Sequence variants of a nanobody against the Legionella RiboL-PSP-HEPN domain-containing protein

Target, the RiboL-PSP-HEPN domain-containing protein from Legionella: MDPFKSVIFNNFDSILRVHYLIIDTVDRETNSYLKKIYSNELNANEFEDFSLYHQSTNILIQSTFLQLYALLEETLYHESCKKTIKNLSGIKRFKEALAKQGYDTSGNFWKRLEEISKIRNCLLHSNGRLDIDRYRSETESAIEMLNNSANEQVIKTIDLKHHKPGTTIILIQESFLDYSSFIIKSFINSQHPENLI

Starting nanobody, numbered sequentially from its first residue: QVQLQESGGGLVQAGDSLRLSCAASGRSISDLSMGWFRQAPGKEREFVAASYRGTVYADSVKGRFTISRNNAKNTVYLQMNSLKPEDTAVYYCVALSFDPGPGYSPLILTEYWGQGTQVTVSS

Co-folded model of the target and the binder:
Amino acid sequence: MDPFKSVIFNNFDSILRVHYLIIDTVDRETNSYLKKIYSNELNANEFEDFSLYHQSTNILIQSTFLQLYALLEETLYHESCKKTIKNLSGIKRFKEALAKQGYDTSGNFWKRLEEISKIRNCLLHSNGRLDIDRYRSETESAIEMLNNSANEQVIKTIDLKHHKPGTTIILIQESFLDYSSFIIKSFINSQHPENLI
Amino acid sequence: QVQLQESGGGLVQAGDSLRLSCAASGRSISDLSMGWFRQAPGKEREFVAASYRGTVYADSVKGRFTISRNNAKNTVYLQMNSLKPEDTAVYYCVALSFDPGPGYSPLILTEYWGQGTQVTVSS
């Protein structure tokens, strides 16, 4: 492996490693209440603690993904030699320069990165709410394509039944973190400056 | 709405094994805590096993029963080994959902129950 790519990959791996250290503890705490829940022995304070640990899992997954995505954009910026297309946004602004650096910006890994960007936009700008997402149709298409590519439900759409009717959120799953890292690394490994076809 | 359908119950002899299945529809079991209860004649329902982000077992079945999942088939299983006459009961599949409440309220717990499957263990 190229030593530079090894450094890049280590940075992504560090983000995931921290996540898995923390999530293991949060999951153990959540699970410690499960027997009491089934036995109907959980008091109100304990249920509040359980709820906080349970909700913390989703917060941690989302935070880890946003960190992976931020590092992706920083990496693409540097790999594009800091050249962007001024009238484009997101990772598309790097596409032309990355192609000149030998990256495969016409292949499936790039398409998956564009879809991953739509997920990030929904999480960041709409707080994961599909029902208020200005680009809902594009986000739903991205979810479908990413789930098909992963061959599992790495992103779920949840109707919140106890909220205003039509309230819908996306919940990225922990497997989406591994999937996203795989897509990112696969795109970075697509670079062939000496062997372009 | 979640619908649960148990299968695999029946009559067996002490020492035998039996595997119960619970097929879920309406929602992915990956979003749910899946569990098993049982009710013997004249007794209250008692917890048997559950699977969520880990597994938990009642002390009376630990080491003999194993709960497992197949998310692709949306099915949860209870493998029951070394069955005893005391294990005779109607076995219920249970799903628990933990959904966000209005605003920042605590989670809302919803229970979904199957119709049960009879397991009879003869001496």

Every effect on binding described here, like every structure, is computed and has not been measured.

Variant 1. Three swaps are made in the starting nanobody, which serves as the parent. p.Val56Ile is in CDR2, where Val56 grazes the target's Asn31, Leu34 and Lys35. p.Phe98Pro and p.Pro100Phe are in CDR3, where Phe98 lies against target Ile37, Phe50 and His54, and Pro100 against target Leu160. Now, when it comes to this trio, predicted binding to the target gets much worse, and the parent stands. The model finds no trustworthy placement for the new side chains. Proline lacks the aromatic ring of Phe98, which may be part of the loss.

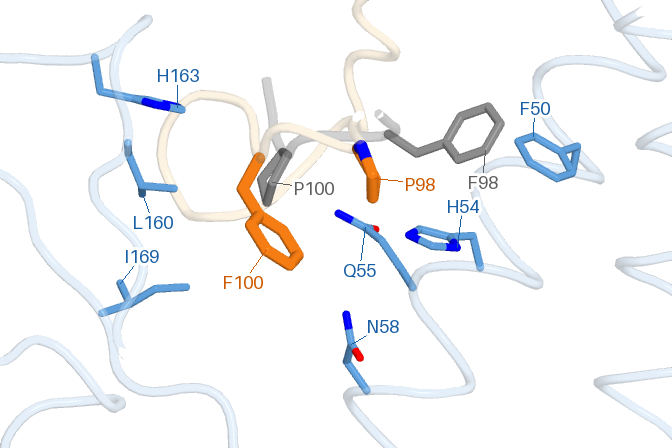
Close-up of p.Phe98Pro and p.Pro100Phe, with old side chains in gray, new ones in orange and target residues, including Phe50, His54 and Leu160, in blue. These views use one predicted model apiece and draw its polar contacts as dashes; the text goes by what most predictions agree on, which may be fewer bonds.

Variant 2. The swaps are p.Ser30Asn in CDR1 and p.Phe98Gln in CDR3. In the parent, Ser30 hydrogen-bonds to the target's Lys156, and Phe98 fills its place beside target Ile37, Phe50 and His54. The way I see it, the pair is a large predicted loss for binding, so neither swap is kept. No reliable pose emerges, and the two effects cannot be separated. Glutamine is polar and has no ring, which probably suits these largely nonpolar neighbors poorly.

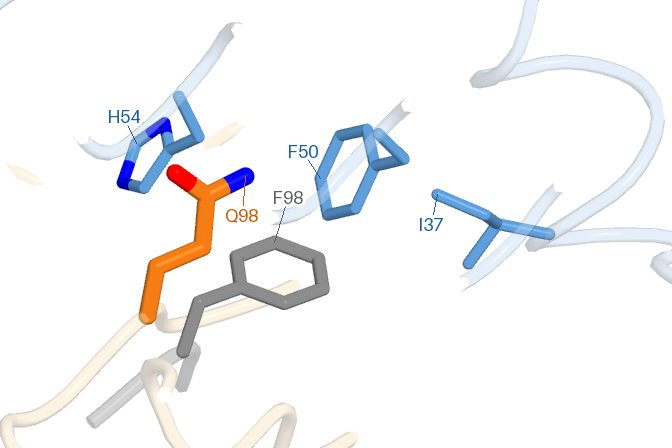
Close-up of p.Phe98Gln beside target Ile37, Phe50 and His54.

Variant 3. p.Asp31Glu alters a CDR1 residue that forms a salt bridge with the target's Lys156. p.Arg53Ala alters a CDR2 residue that lies along target Asp27, His54 and Thr57 and hydrogen-bonds to the last two. When introduced into this binder, the two swaps together strongly impair predicted binding to the target, and the parent is unchanged. The complex is not modelled with confidence. Glutamate keeps the negative charge, whereas alanine removes both the charge and the reach of Arg53, a plausible but unproven cause.

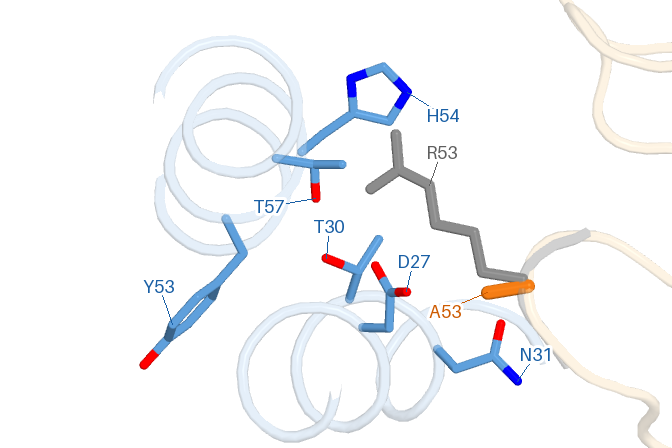
Close-up of p.Arg53Ala, laid onto the pose of the earlier design, with target Asp27, His54 and Thr57.

Variant 4. p.Ser30Asn returns in CDR1, at the residue that hydrogen-bonds to target Lys156, now with p.Arg53Trp in CDR2, at the residue that contacts target Asp27, His54 and Thr57. With this pair on the binder, predicted affinity is far lower than the parent's, and both swaps are dropped. The new contacts cannot be read with any assurance. Tryptophan is large but uncharged, so it probably cannot replace arginine next to an acidic residue such as Asp27.

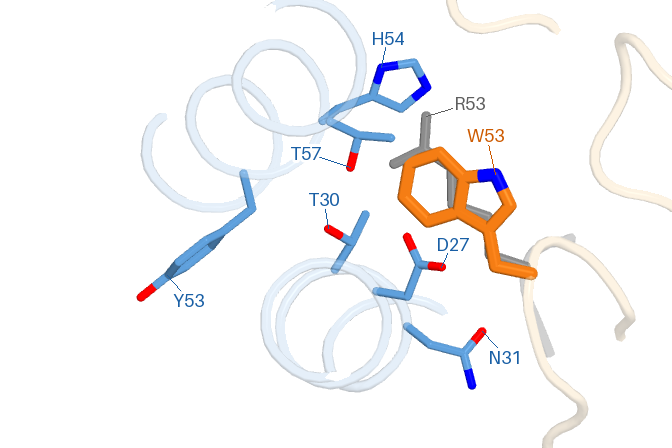
Close-up of p.Arg53Trp near target Asp27, His54 and Thr57.

Variant 5. p.Val56Thr is in CDR2, where valine makes only light contact with target Asn31, Leu34 and Lys35. p.Leu107Gln is in CDR3, where leucine nestles among target Phe47, Phe50, Ser51, His54 and Gln55 while its backbone hydrogen-bonds to Ser51. In simulations of the complex with the target, this variant is predicted to bind much less favorably than the parent, which is retained. No dependable pose is available. Both swaps add polarity; at position 107, glutamine would face two phenylalanines, a likely mismatch.

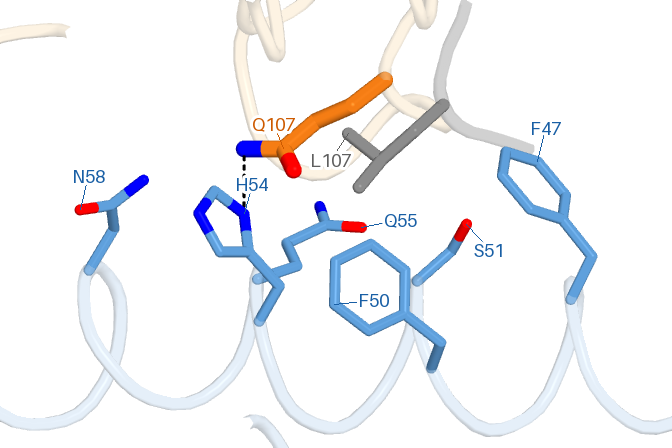
Close-up of p.Leu107Gln among target residues including Phe47, Phe50, Ser51 and His54.

Variant 6. Three swaps are combined: p.Ser30Lys and p.Gly35Ala in CDR1, and p.Phe98Tyr in CDR3. Ser30 hydrogen-bonds to target Lys156, Gly35 just brushes target Tyr38, and Phe98 sits against target Ile37, Phe50 and His54. Now, when it comes to this set, predicted binding to the target gets much worse, and the parent carries on as it was. The model gives no clear picture of the new contacts. Lys30 would bring a second positive charge near Lys156, and repulsion is one possible cause.

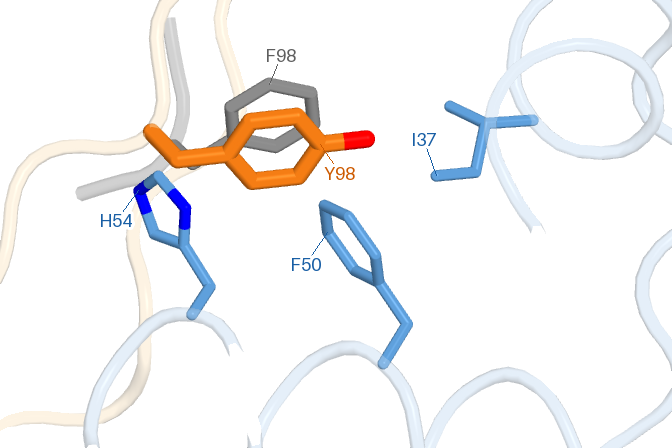
Close-up of p.Phe98Tyr with target Ile37, Phe50 and His54.

Variant 7. p.Tyr52Asn is in CDR2, where tyrosine rests on target Leu34 and His54 and hydrogen-bonds to His54. p.Pro100Val and p.Leu107Met are in CDR3; Pro100 meets target Leu160, and Leu107 lies among target residues that include Phe47 and Phe50. The way I see it, the trio is a large predicted loss for binding, and none of it is adopted. Its pose is not trustworthy. Valine and methionine remain nonpolar, so the loss of the Tyr52 ring may matter more, though no variant isolates it.

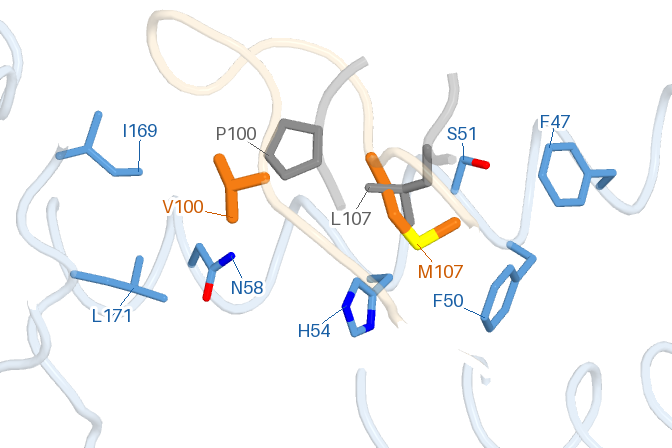
Close-up of p.Pro100Val and p.Leu107Met, with target residues including Phe47, Phe50, Ser51 and His54.

Variant 8. p.Tyr52Arg again changes the CDR2 residue that contacts target Leu34 and His54. In CDR3, p.Pro106Val replaces a proline lying against target Phe47, and p.Leu107Arg replaces the leucine held by target Phe47, Phe50, Ser51, His54 and Gln55. When introduced into this binder, the three swaps severely impair predicted binding to the target, and the parent remains. Nothing firm can be said about the new contacts. Arginine at 107 would place a charge against phenylalanines, which is probably unfavorable.

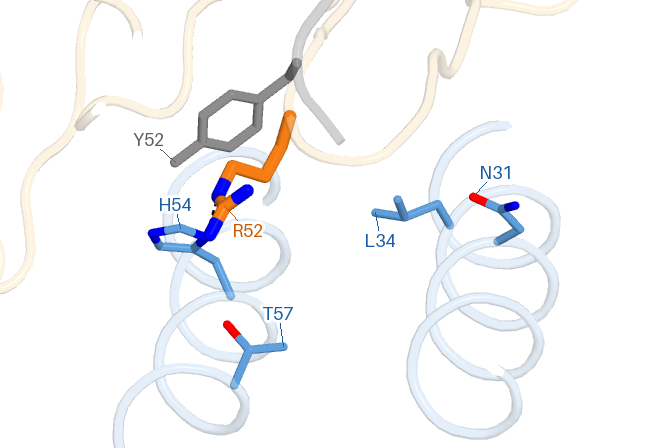
Close-up of p.Tyr52Arg near target Asn31, Leu34, His54 and Thr57.

Variant 9. p.Tyr57Asn is in CDR2, where tyrosine has only a slight contact with target Lys35. p.Pro102Glu is in CDR3, where proline skims target His162 and His163. With both swaps on the binder, predicted affinity is increased relative to the parent, and the pair is carried forward as the new parent. Asn57 keeps the same slight contact, while Glu102 settles against His163. Elsewhere, the backbone of Arg53 gains a hydrogen bond to target Asn31. An acidic side chain plausibly suits this histidine-rich stretch, but the share of each swap is unknown.

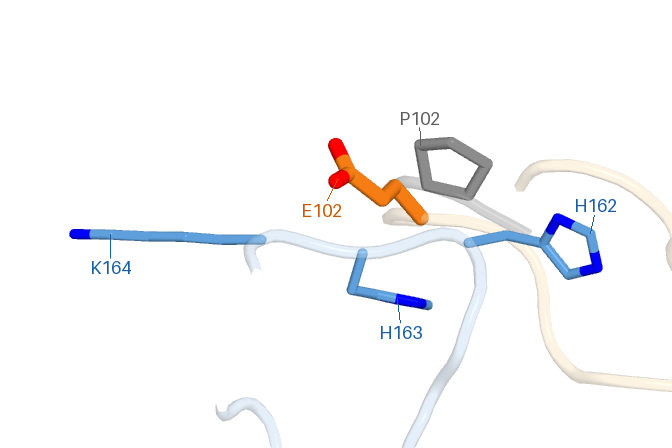
Close-up of p.Pro102Glu with target His162, His163 and Lys164.

Variant 10. Three CDR3 swaps are made in the new parent: p.Gly101Leu, p.Tyr104Ser and p.Ser105His. The backbone of Gly101 hydrogen-bonds to target His163, Tyr104 has no steady contact, and Ser105 lightly touches target Gln55. In simulations of the complex with the target, the variant is predicted to bind less favorably than the parent, which is kept. The contacts at the three positions hardly change. The losses lie elsewhere: Pro106 leaves target Phe47, and the backbone hydrogen bonds from Arg53 to Asn31 and from Leu107 to Ser51 disappear. Which swap causes this is unclear.

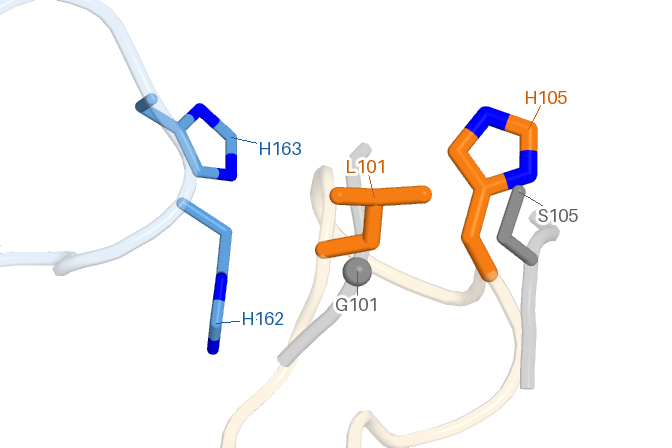
Close-up of p.Gly101Leu and p.Ser105His, with target His162 and His163.

Variant 11. p.Ser30Leu and p.Ser33Val are in CDR1, and p.Arg53Asn is in CDR2. Ser30 hydrogen-bonds to target Lys156, and Ser33 to target Tyr38. Arg53 forms a salt bridge with target Asp27 and hydrogen-bonds to His54 and Thr57. Now, when it comes to these swaps, predicted binding to the target gets much worse, and all three are discarded. The model does not settle on a pose. Leucine and valine cannot form the side-chain hydrogen bonds available to serine, and asparagine lacks arginine's charge; any of these could contribute.

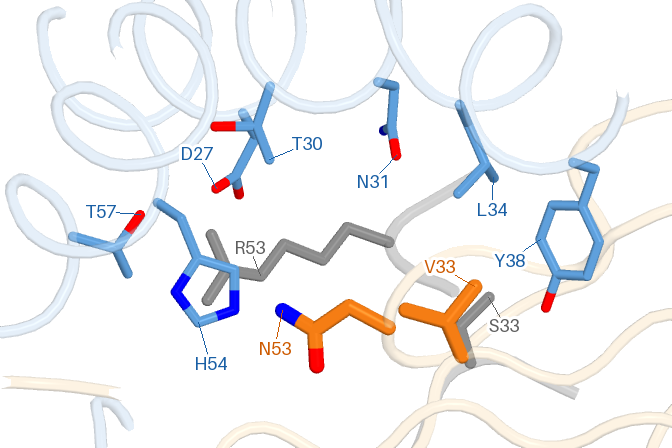
Close-up of p.Ser33Val and p.Arg53Asn, laid onto the pose of the earlier design, with target residues including Asp27, Tyr38, His54 and Thr57.

Variant 12. p.Asp31Ala removes the CDR1 partner of target Lys156. p.Arg53Lys alters the CDR2 residue that engages target Asp27, His54 and Thr57, and p.Asp99Tyr a CDR3 residue that grazes target His162. The way I see it, the combination is a large predicted loss for binding, and the parent holds. Ala31 keeps only a faint contact with Lys156. Lys53 stays near Asp27 but loses His54 and Thr57, Tyr99 touches Lys161 lightly, and Phe98 drops its contact with Ile37. Tyr52 does gain Thr30. The lost salt bridge to Lys156 is one likely contributor.

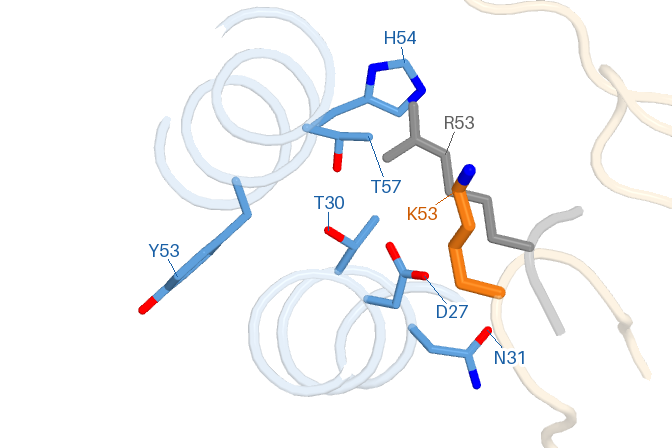
Close-up of p.Arg53Lys with target Asp27, Asn31, His54 and Thr57.

Variant 13. p.Gly54Thr is in CDR2, where the glycine backbone hydrogen-bonds to target Asn31. p.Phe98Leu and p.Thr110Ser are in CDR3; Phe98 lies against target Ile37, Phe50 and His54, while Thr110 has no steady partner. When introduced into this binder, the trio greatly impairs predicted binding to the target, and the parent is not altered. No pose can be relied on. Leucine is nonpolar but has no aromatic ring, which suggests that greasiness alone may not satisfy position 98.

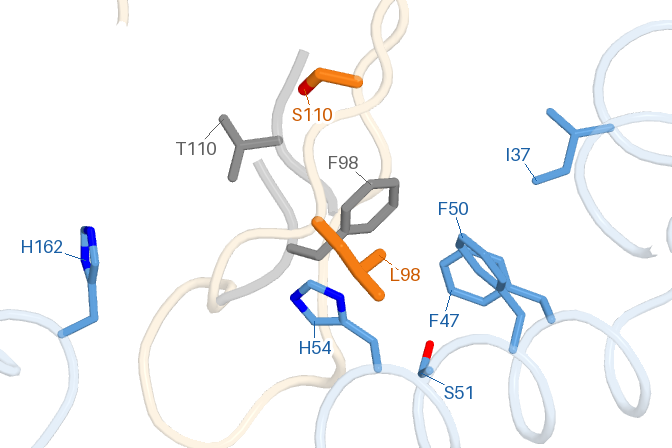
Close-up of p.Phe98Leu and p.Thr110Ser, with target residues including Ile37, Phe50, His54 and His162.

Variant 14. p.Gly101Leu and p.Ser105His are tried together in CDR3, this time with Tyr104 left in place. Gly101 offers its backbone to target His163, and Ser105 brushes target Gln55. With this pair on the binder, predicted affinity is far lower than the parent's, and neither swap is taken up. Leu101 retains only loose contact with Leu160, His162 and His163, and His105 does no more than the serine did. Arg53 also loses its contacts with His54 and its backbone hydrogen bond to Asn31. The bulkier Leu101 may disturb the loop.

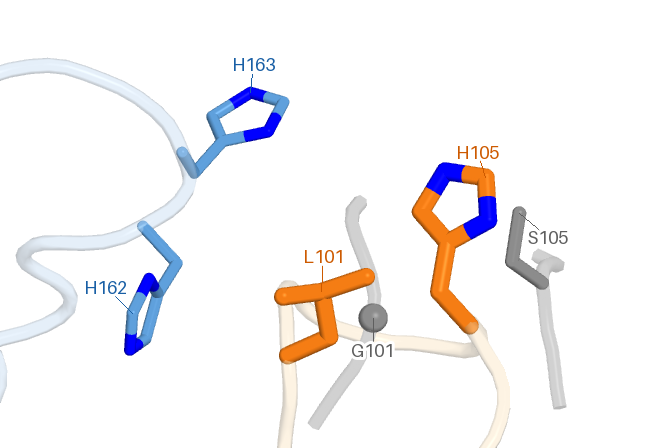
Close-up of p.Gly101Leu and p.Ser105His beside target His162 and His163.

Variant 15. p.Ser105His is now paired with p.Pro106Leu, also in CDR3. Ser105 lightly touches target Gln55, and Pro106 rests on target Phe47. In simulations of the complex with the target, the variant is predicted to bind about as favorably as the parent, which is retained. His105 makes slight contact with Ser51 and Gln55, and Leu106 has no lasting partner. The backbone of Tyr104 gains a hydrogen bond to Gln55, which may offset the lost contact with Phe47.

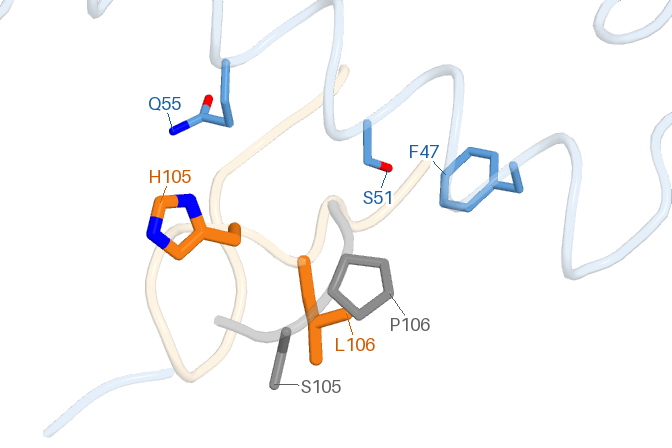
Close-up of p.Ser105His and p.Pro106Leu, with target Phe47, Ser51 and Gln55.

Variant 16. p.Tyr52Trp is in CDR2, where tyrosine lies on target Leu34 and His54 and hydrogen-bonds to His54. p.Leu109Ser is in CDR3, where leucine covers target Phe47. Now, when it comes to this pair, predicted binding to the target gets much worse, and the parent stays in use. The new arrangement is not resolved with confidence. Tryptophan keeps an aromatic surface but not the tyrosine hydroxyl, and serine gives up nonpolar contact; either could be responsible.

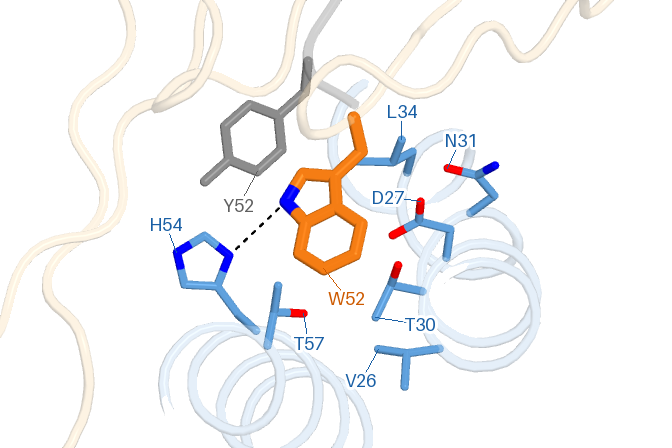
Close-up of p.Tyr52Trp with target residues including Asn31, Leu34, His54 and Thr57.

Variant 17. Three neighboring CDR3 swaps are combined: p.Tyr104Ser, p.Ser105His and p.Pro106Leu. In the parent, Tyr104 has no steady contact, Ser105 grazes target Gln55, and Pro106 lies on target Phe47. The way I see it, the trio is a predicted gain for binding, and all three swaps enter the new parent. His105 now hydrogen-bonds to target Glu48 and lies against Glu48 and Leu52, and Leu106 also rests on Glu48. Ser104 itself touches nothing steadily. Because the same swaps at 105 and 106 made little difference with Tyr104 present, the smaller serine probably helps the loop adopt this arrangement.

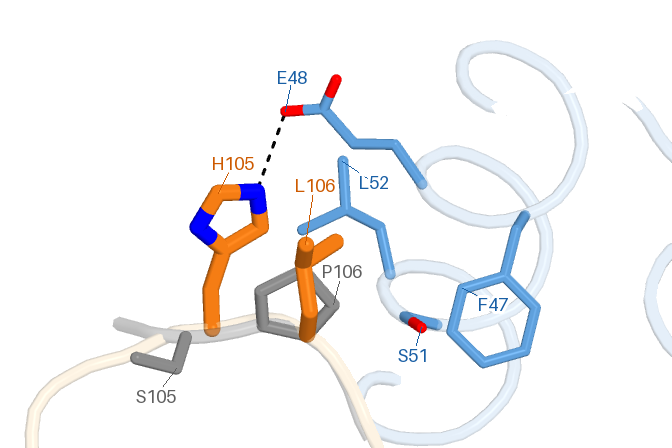
Close-up of p.Ser105His and p.Pro106Leu, with target Phe47, Glu48, Ser51 and Leu52.

Variant 18. p.Val56Met is in CDR2, where valine now lies against target Leu34. p.Thr110Ser is in CDR3, where threonine barely reaches target His162. When introduced into this binder, the two swaps strongly impair predicted binding to the target, and the parent is kept. The model yields no firm pose. Methionine is also nonpolar but longer, so a poor fit beside Leu34 is possible; the contacts do not settle the matter.

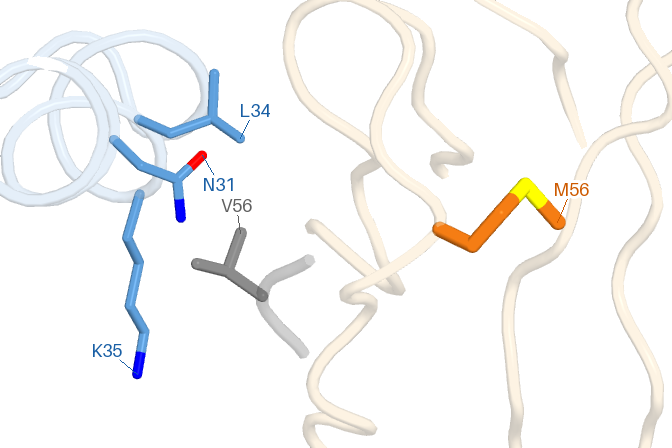
Close-up of p.Val56Met, laid onto the pose of the earlier design, with target Asn31, Leu34 and Lys35.

The best design therefore carries p.Tyr57Asn, p.Pro102Glu, p.Tyr104Ser, p.Ser105His and p.Pro106Leu. It is predicted to bind far better than the starting nanobody, with moderate confidence in its modelled interface.

Final nanobody: QVQLQESGGGLVQAGDSLRLSCAASGRSISDLSMGWFRQAPGKEREFVAASYRGTVNADSVKGRFTISRNNAKNTVYLQMNSLKPEDTAVYYCVALSFDPGEGSHLLILTEYWGQGTQVTVSS

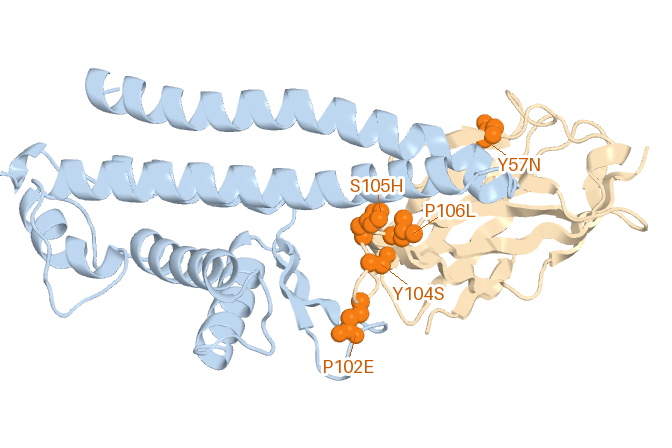
The whole final complex, with the target in pale blue, the binder in pale orange and the side chains that differ from the start as orange spheres.

Taken together, the predictions favor a binder that keeps a nonpolar core in CDR3 and surrounds it with matched polar contacts. Phe98 and Leu107 fill the patch formed by target Ile37, Phe47, Phe50 and His54. Every replacement tried at either position accompanies a large predicted loss, though always alongside other swaps. In CDR2, Tyr52 and Arg53 appear best left alone: the first pairs an aromatic ring with a hydrogen bond to His54, and the second joins positive charge to the reach needed for Asp27, His54 and Thr57. Val56 also seems best kept.

Near target Lys156, the predictions favor Ser30 and the acidic Asp31, and they give no support to a positive charge there. An acidic residue at 102 appears to suit His163. Histidine at 105 and leucine at 106 are favored near Glu48 when serine occupies 104. Leucine at 101 is best avoided, although it was only tried together with His105. Since all swaps were tested in groups, these are preferences for whole combinations more than verdicts on single residues.